# Reshaping a minibinder against an SRPBCC family protein

The starting design was a 92-residue minibinder, modelled with its first helix lying along a helix of its target, an SRPBCC family protein from Pseudomonadota.

Target sequence: MIDPHCHSSSIMVERPAAVAFELMSDGLKQGQWAWGSLNRTELEPGLFCGTSTFTGKQTFVRLNVDRPRFQVDYEVGPAKDAMQFRNMSRVIPGELLRMGPDKCVVTLLTWRLETQTDAEWIQFGTIHEAEMFLIKGILERA

Starting binder: MKDLYDAFLKVVEDLVEKYPDKLKKLKFGFDDETAKFIATRKKDGKITDYRFDLYYDEEKEEYILTDSNNPELDSYEETLKFIIEILEEDDD

Predicted structure:
Amino acid sequence: MIDPHCHSSSIMVERPAAVAFELMSDGLKQGQWAWGSLNRTELEPGLFCGTSTFTGKQTFVRLNVDRPRFQVDYEVGPAKDAMQFRNMSRVIPGELLRMGPDKCVVTLLTWRLETQTDAEWIQFGTIHEAEMFLIKGILERA
Amino acid sequence: MKDLYDAFLKVVEDLVEKYPDKLKKLKFGFDDETAKFIATRKKDGKITDYRFDLYYDEEKEEYILTDSNNPELDSYEETLKFIIEILEEDDD
Repeated sequence: MIDPHCHSSSIMVERPAAVAFELMSDGLKQGQWAWGSLNRTELEPGLFCGTSTFTGKQTFVRLNVDRPRFQVDYEVGPAKDAMQFRNMSRVIPGELLRMGPDKCVVTLLTWRLETQTDAEWIQFGTIHEAEMFLIKGILERA
Repeated sequence: MKDLYDAFLKVVEDLVEKYPDKLKKLKFGFDDETAKFIATRKKDGKITDYRFDLYYDEEKEEYILTDSNNPELDSYEETLKFIIEILEEDDD
């Protein structure tokens, strides 16, 4: 069942947590897997602009990085002054899950905007599930 | 609609398992009955979009992935290979 306010996606990656976190916390590298925000440029430290595959319009993303917890909070919006908290990623080291140091679990959370229809929300969640496969593929190739 | 999304995710999983570093260029979308994949080839100054449709075939009673640009590619595996070949030929 999809929670009407939040969608979560997780995947096990056969790489150390620090390697996965380097991908998740780098706003430019996110263009390798985030289909909603491609061709990114950095406008200022931690603030990025890209183009949505789905709308063709600009998407602004600000990263708030918590390195000790391997957590990133993402603010997203159509303009620099119209951003809101939208997504969070967390990487859990395999050591904490008894999987060993060469594995980790990457989780991506997204929260529903009040403007999204049910169909848009379900599709958005499906896209985030697909992005988990991209994240795993990118990380394990390197 | 859930069945369509499950079929879509299976295609993505299969593509990533075989060809993980090119899929950011793959575009996709949904309508009521179909998931679409669009692979864009940029070669010799030309831009060509190749289109693939994932939909429920009533006669076979299963989801199938078709390539309208190359009907001789009838197998699922050959269609996946073709998608990756298009993406690997990108001049970027």

The binder's Y5, F8, L9, V12, E13 and V16 lined a largely nonpolar target surface running from I122 to L134. In the following loop, binder P20 lay against target G137 and R141, D21 formed a salt bridge with that arginine, and L23 and K24 made backbone hydrogen bonds to target W35. A binder strand then set F28 against target W35 and I127, and F30 against target Q123.

Every structure and binding effect described here was computed, not measured.

## Round 1: V16F and P20L

Together, V16F and P20L gave a predicted loss. Binder V16 had touched target F133 and L134, with P20 beside G137 and R141. The variant could not be placed reliably. Both new side chains were bulkier, so crowding was plausible, but neither could be blamed alone.

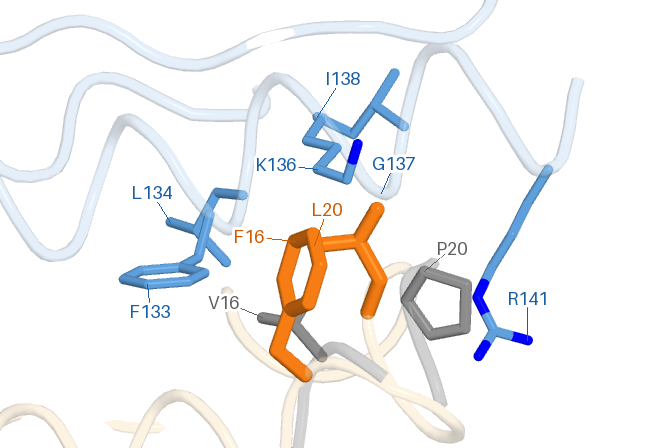
V16F and P20L near target F133, L134, G137 and R141, with old side chains gray, new ones orange and target residues blue. In every panel, a dashed line is a polar contact in that particular model; the text goes by what most predictions agree on, which may be fewer bonds.

## Round 2: L23F

L23F left the ranking essentially unchanged, and the starting design remained the current lead. The leucine had rested on target L134 while its backbone bonded to W35. Phenylalanine kept the position nonpolar, although its placement was uncertain.

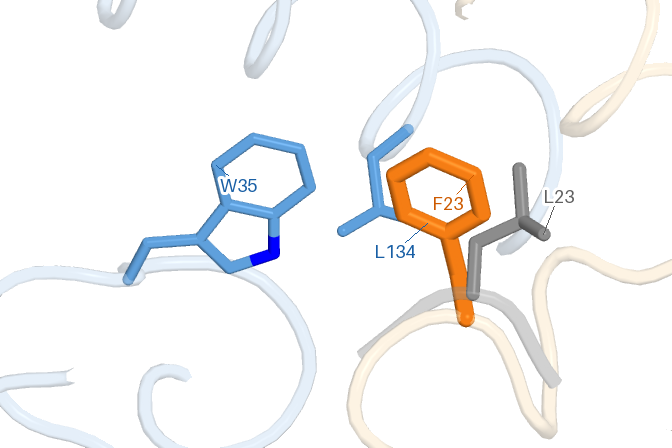
L23F beside target W35 and L134.

## Round 3: F30S

The F30S variant ranked worse. Binder F30 had offered a broad ring face to target Q123, which a small, polar serine could hardly cover. Lost surface was a reasonable inference, though no dependable model of the complex emerged.

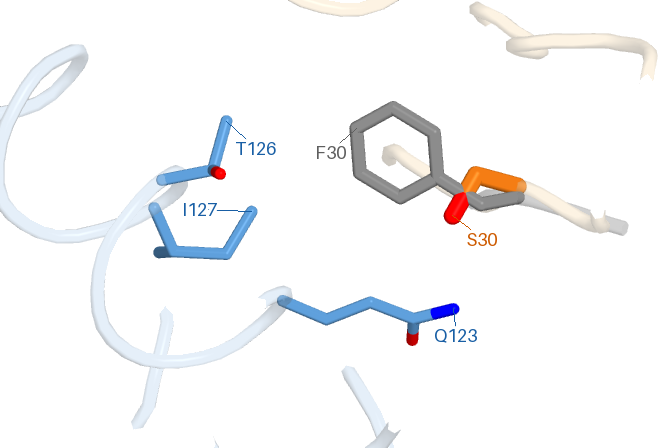
F30S laid onto the earlier pose, near target Q123, T126 and I127.

## Round 4: E13L and L26Y

Pairing E13L with L26Y was predicted to impair binding. Binder E13 had leaned on target F133, while L26, in the loop, only grazed target W35. Leucine and tyrosine might seem natural partners for those rings, but the variant's position was unresolved and the contacts offered no explanation.

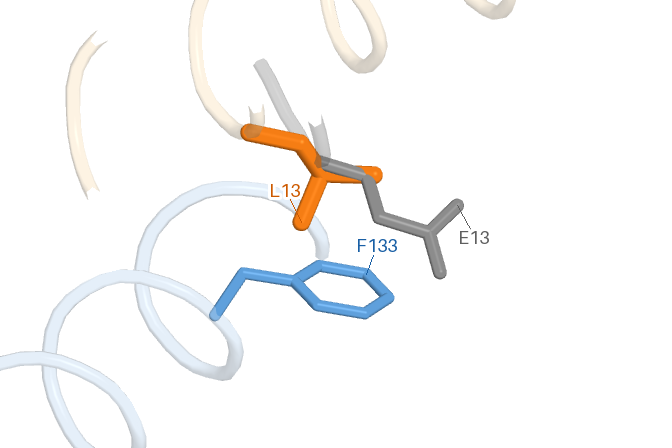
E13L next to target F133.

## Round 5: Y5M and L9K

Y5M with L9K made no appreciable difference in the prediction and was not kept. Binder Y5 had covered target I122 and T126, and L9 had sat among T126, E129, A130 and F133. Lysine has a long hydrocarbon stem that might partly substitute for leucine, but the model was too uncertain to tell.

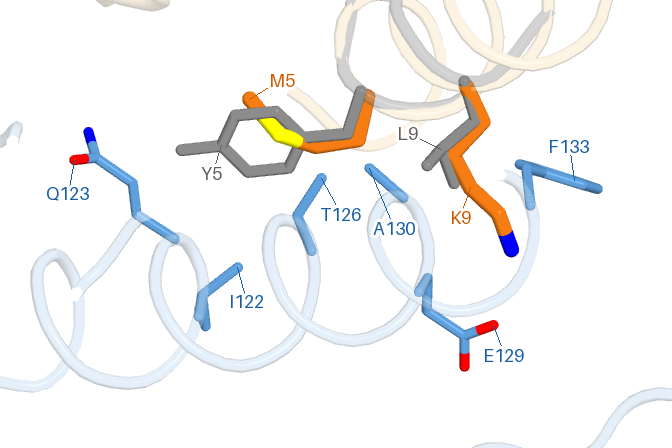
Y5M and L9K laid onto the earlier pose, near target I122, T126, E129 and F133.

## Round 6: F8Y and P20Q

F8Y and P20Q came out behind in the prediction. One added a hydroxyl to the binder ring touching target T126; the other removed the rigid proline beside target G137 and R141. Burying a polar group or loosening the loop could each be costly, but no trustworthy arrangement was found.

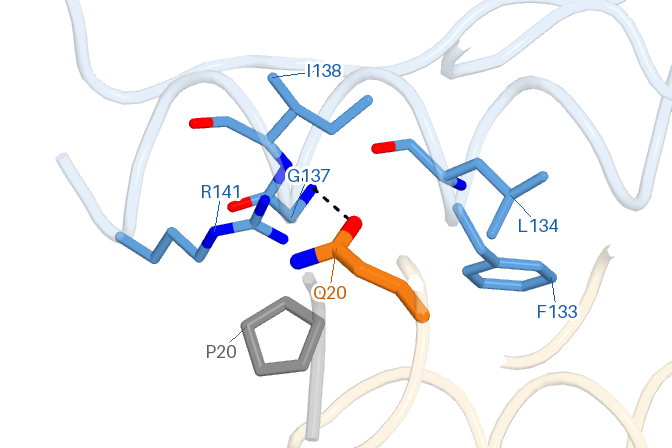
P20Q near target L134, G137, I138 and R141.

## Round 7: V16A

V16A produced a predicted gain and became the current lead. Alanine kept the contact with target F133 and gave up the one with L134. Meanwhile, binder K24 gained contacts with target G31 and W35, including a hydrogen bond to the G31 backbone. Alanine suits helices better than valine does, and its smaller size may have let the neighboring loop settle against the target.

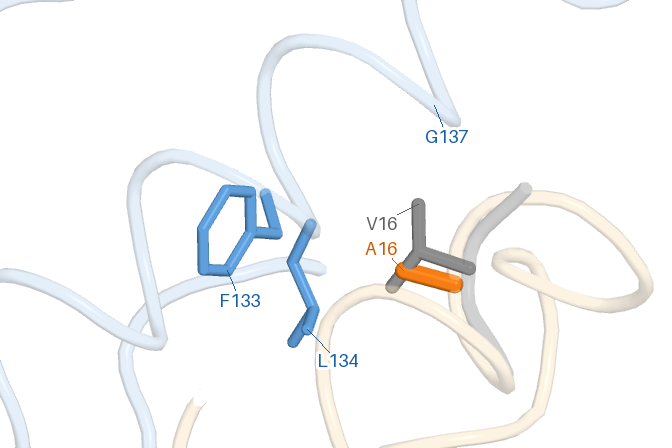
V16A facing target F133, L134 and G137.

## Round 8: A16P

A16P ranked far worse than the current lead. Alanine had met target F133 from within the binder's helix. Proline lacks the amide hydrogen needed for helical bonding, so distortion was a likely cause, although the complex could not be modelled with confidence.

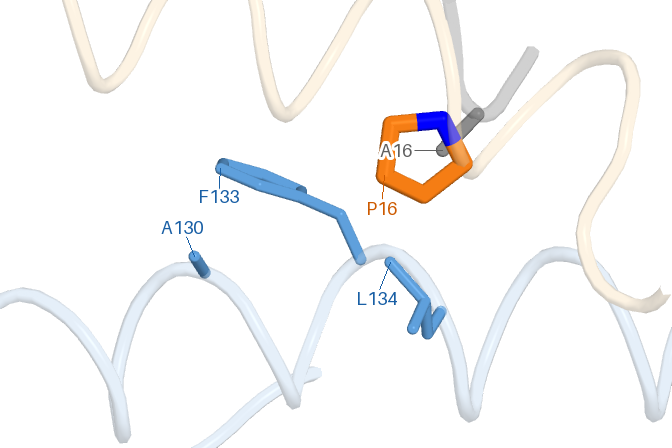
A16P laid onto the earlier pose, near target A130, F133 and L134.

## Round 9: A16I and F30H

Combining A16I and F30H brought a predicted loss, with no clear binding arrangement. Isoleucine restored a branched side chain opposite target F133, and histidine put a more polar ring where F30 had met target Q123. The result fitted a preference for alanine at 16 and phenylalanine at 30 without isolating either.

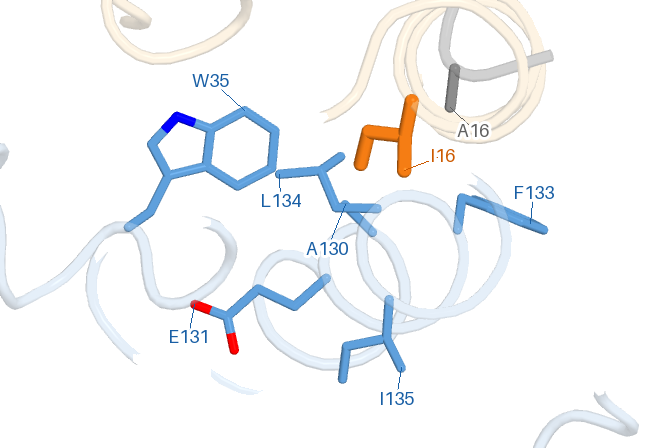
A16I laid onto the earlier pose, near target A130, F133 and L134.

## Round 10: E13L and D21R

With E13L and D21R, the design fell far behind in the prediction. Binder E13 had touched target F133, and D21 had paired with target R141. Arginine opposite arginine could mean repulsion, but the geometry was undetermined, and E13L had already appeared in another losing pair.

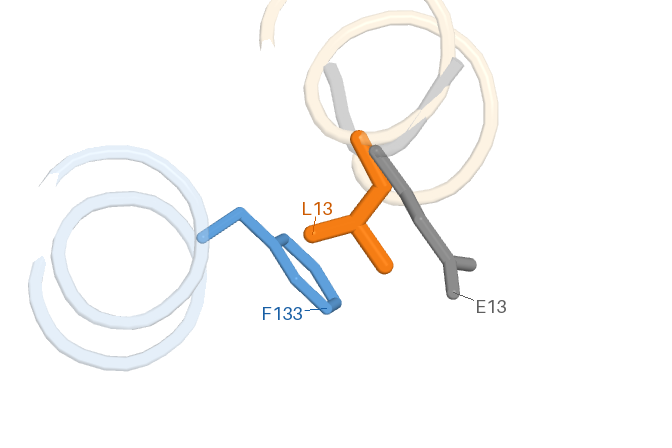
E13L laid onto the earlier pose, beside target F133.

## Round 11: F8Y and F30E

F8Y plus F30E was predicted to impair binding sharply. The two binder phenylalanines had contacted target T126 and Q123, respectively, and both positions became more polar. Stripping water from a glutamate can be especially expensive, though the unreliable model left the blame unassigned.

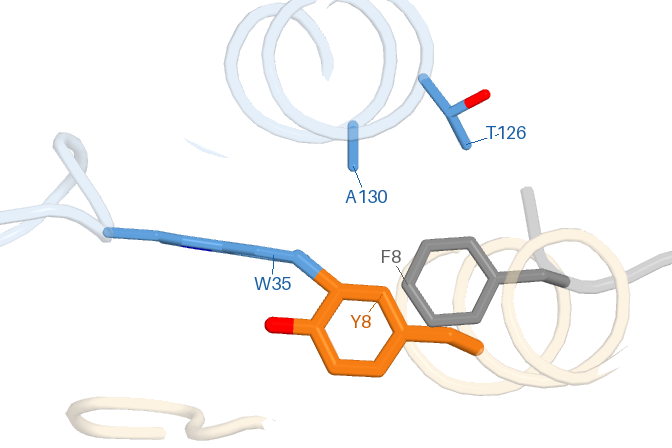
F8Y near target W35, T126 and A130.

## Round 12: E13K and D21I

E13K and D21I delivered a large predicted gain, and both were carried forward. Binder K13 touched target F133, as glutamate had. I21 gave up the salt bridge to target R141 and made no lasting contact, so that bridge was evidently dispensable.

The contacts did not explain the improvement. Lysine can interact favorably with an aromatic ring, and removing acidic groups may have suited a target helix carrying E129, but neither replacement was tested alone.

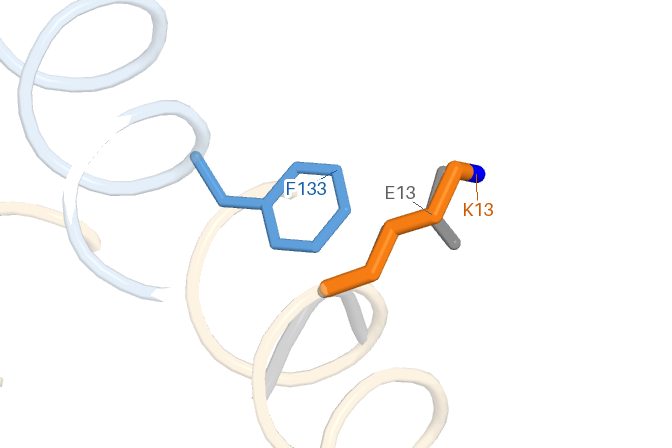
E13K alongside target F133.

## Round 13: L9F

L9F ranked worse. Phenylalanine touched the same target residues as leucine: T126, E129, A130 and F133. However, binder Y5 lost its contacts with target I122 and T126, and K24 traded a hydrogen bond to target A34 for one to G36. Binder L23 and F30 gained contacts, but the rigid ring may have nudged the helix out of place.

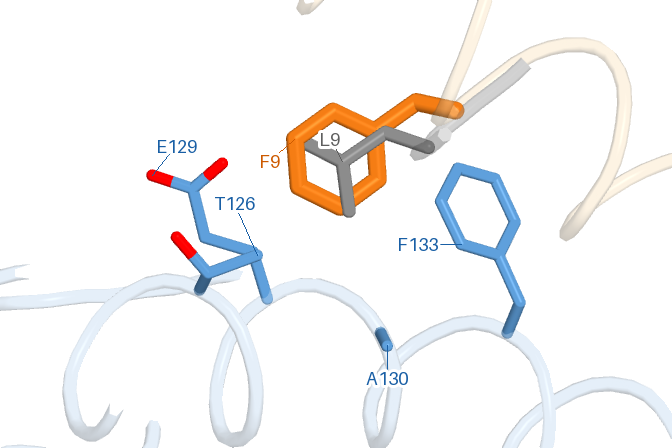
L9F among target T126, E129, A130 and F133.

## Round 14: F28W

A predicted loss followed F28W. In the current lead, binder F28 reached target W35, F54 and I127; tryptophan retained W35 and I127 but missed F54. The larger ring perhaps fitted this hydrophobic cluster less comfortably.

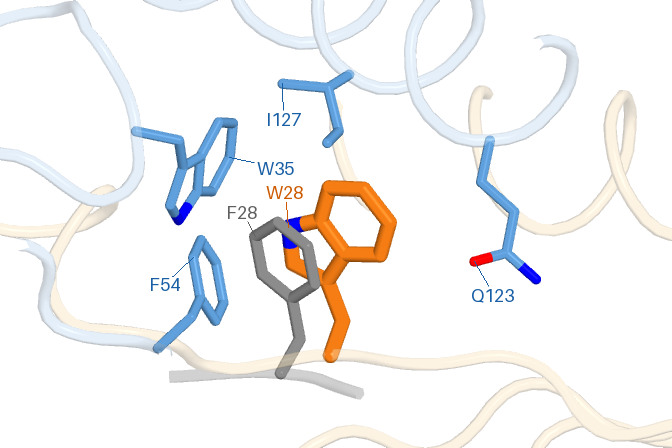
F28W near target W35, F54 and I127.

## Round 15: Y19N and A35V

Y19N with A35V was predicted to improve binding, making this the current lead. Binder N19 touched target R141, whereas tyrosine had made no consistent contact. Binder position 35, on the second strand, had no stable target contact before or after.

Binder F8 also gained target A130, while E17 lost a backbone bond to target R141 and K24 let go of target A34. Asparagine often suits turns and valine favors strands, so either could have helped.

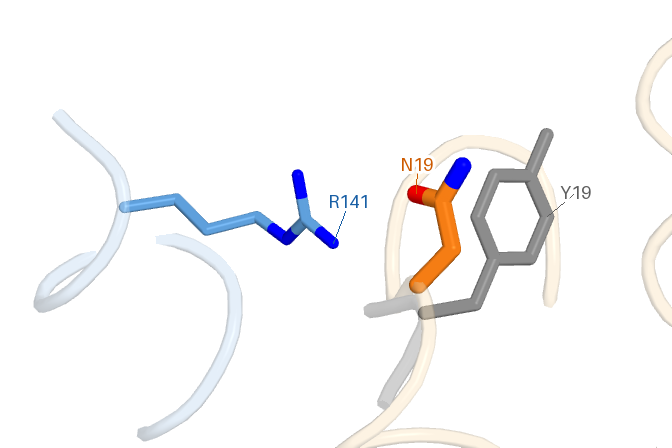
Y19N beside target R141.

## Round 16: L9R and F28W

L9R together with F28W gave a large predicted loss. Binder R9 formed a salt bridge with target E129 but abandoned T126, A130 and F133. Binder Y5 lost a hydrogen bond to target Q123, F8 lost A130, and N19 lost R141.

W28 kept target W35, F54 and I127 this time, although F28W had already ranked worse alone. The new salt bridge apparently could not repay the lost packing. Charge alone was an incomplete explanation, since the pair containing L9K had been neutral.

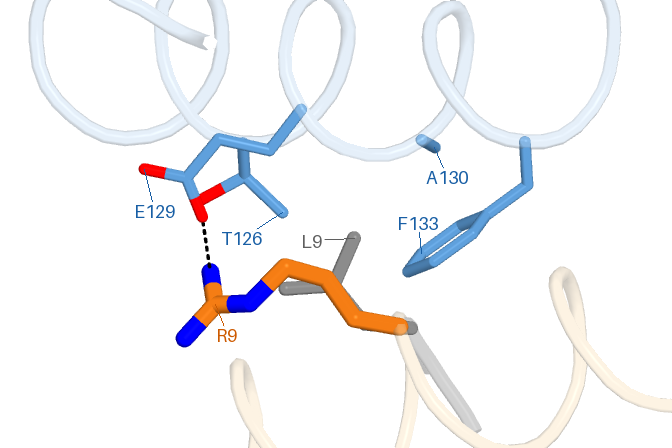
L9R near target T126, E129, A130 and F133.

## Round 17: P20N and L26M

P20N and L26M ranked far worse, with no convincing placement on the target. Binder P20 had nestled against target G137, I138 and R141, and L26 had made a backbone hydrogen bond to target W35. Methionine could in principle keep that bond, which cast some suspicion on losing proline, but the effects were not separated.

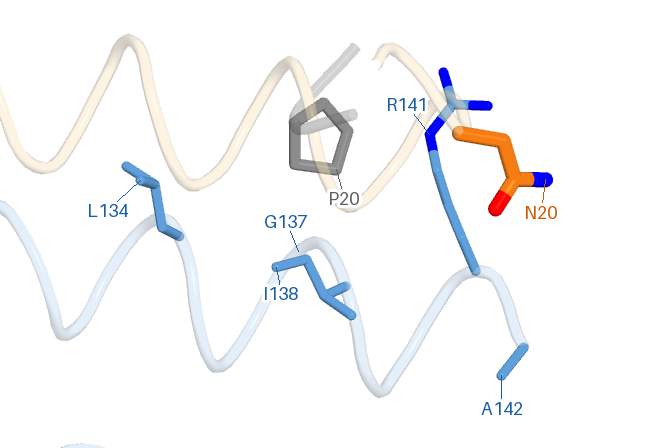
P20N laid onto the earlier pose, near target G137, I138 and R141.

## What this target wants

The best design came from round 15 and carried E13K, V16A, Y19N, D21I and A35V. It ranked far better than the start, with a confidently predicted interface.

Final binder: MKDLYDAFLKVVKDLAEKNPIKLKKLKFGFDDETVKFIATRKKDGKITDYRFDLYYDEEKEEYILTDSNNPELDSYEETLKFIIEILEEDDD

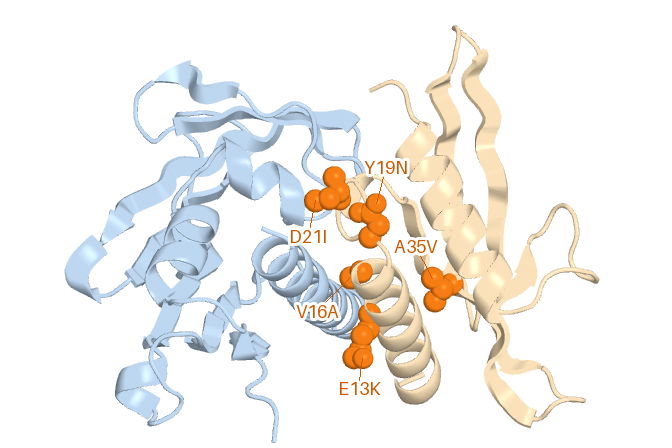
The final complex, with the target pale blue, the binder pale orange and side chains changed from the start as orange spheres.

The predictions favored a snug, mostly nonpolar helix face: binder Y5, F8, L9 and V12 along target I122 to F133, with Y5 also hydrogen bonding to Q123. Leucine did better than phenylalanine at 9, and small, helix-friendly alanine did best at 16. Lysine at 13, against target F133, was favored together with isoleucine at 21.

In the loop, the favored design set N19 and P20 against target R141, L23 against L134, and K24 against G31, Q32 and L38, while the K24 and L26 backbones bonded to target W35. Every variant lacking P20 ranked worse, though each carried a second replacement. On the strand, phenylalanine was preferred both at 28, in the target's W35, F54 and I127 cluster, and at 30, against Q123.

The predictions argued against proline at 16, larger rings at 9 and 28, and polar replacements at 30. They gave little reason to chase salt bridges, particularly at the expense of nonpolar packing.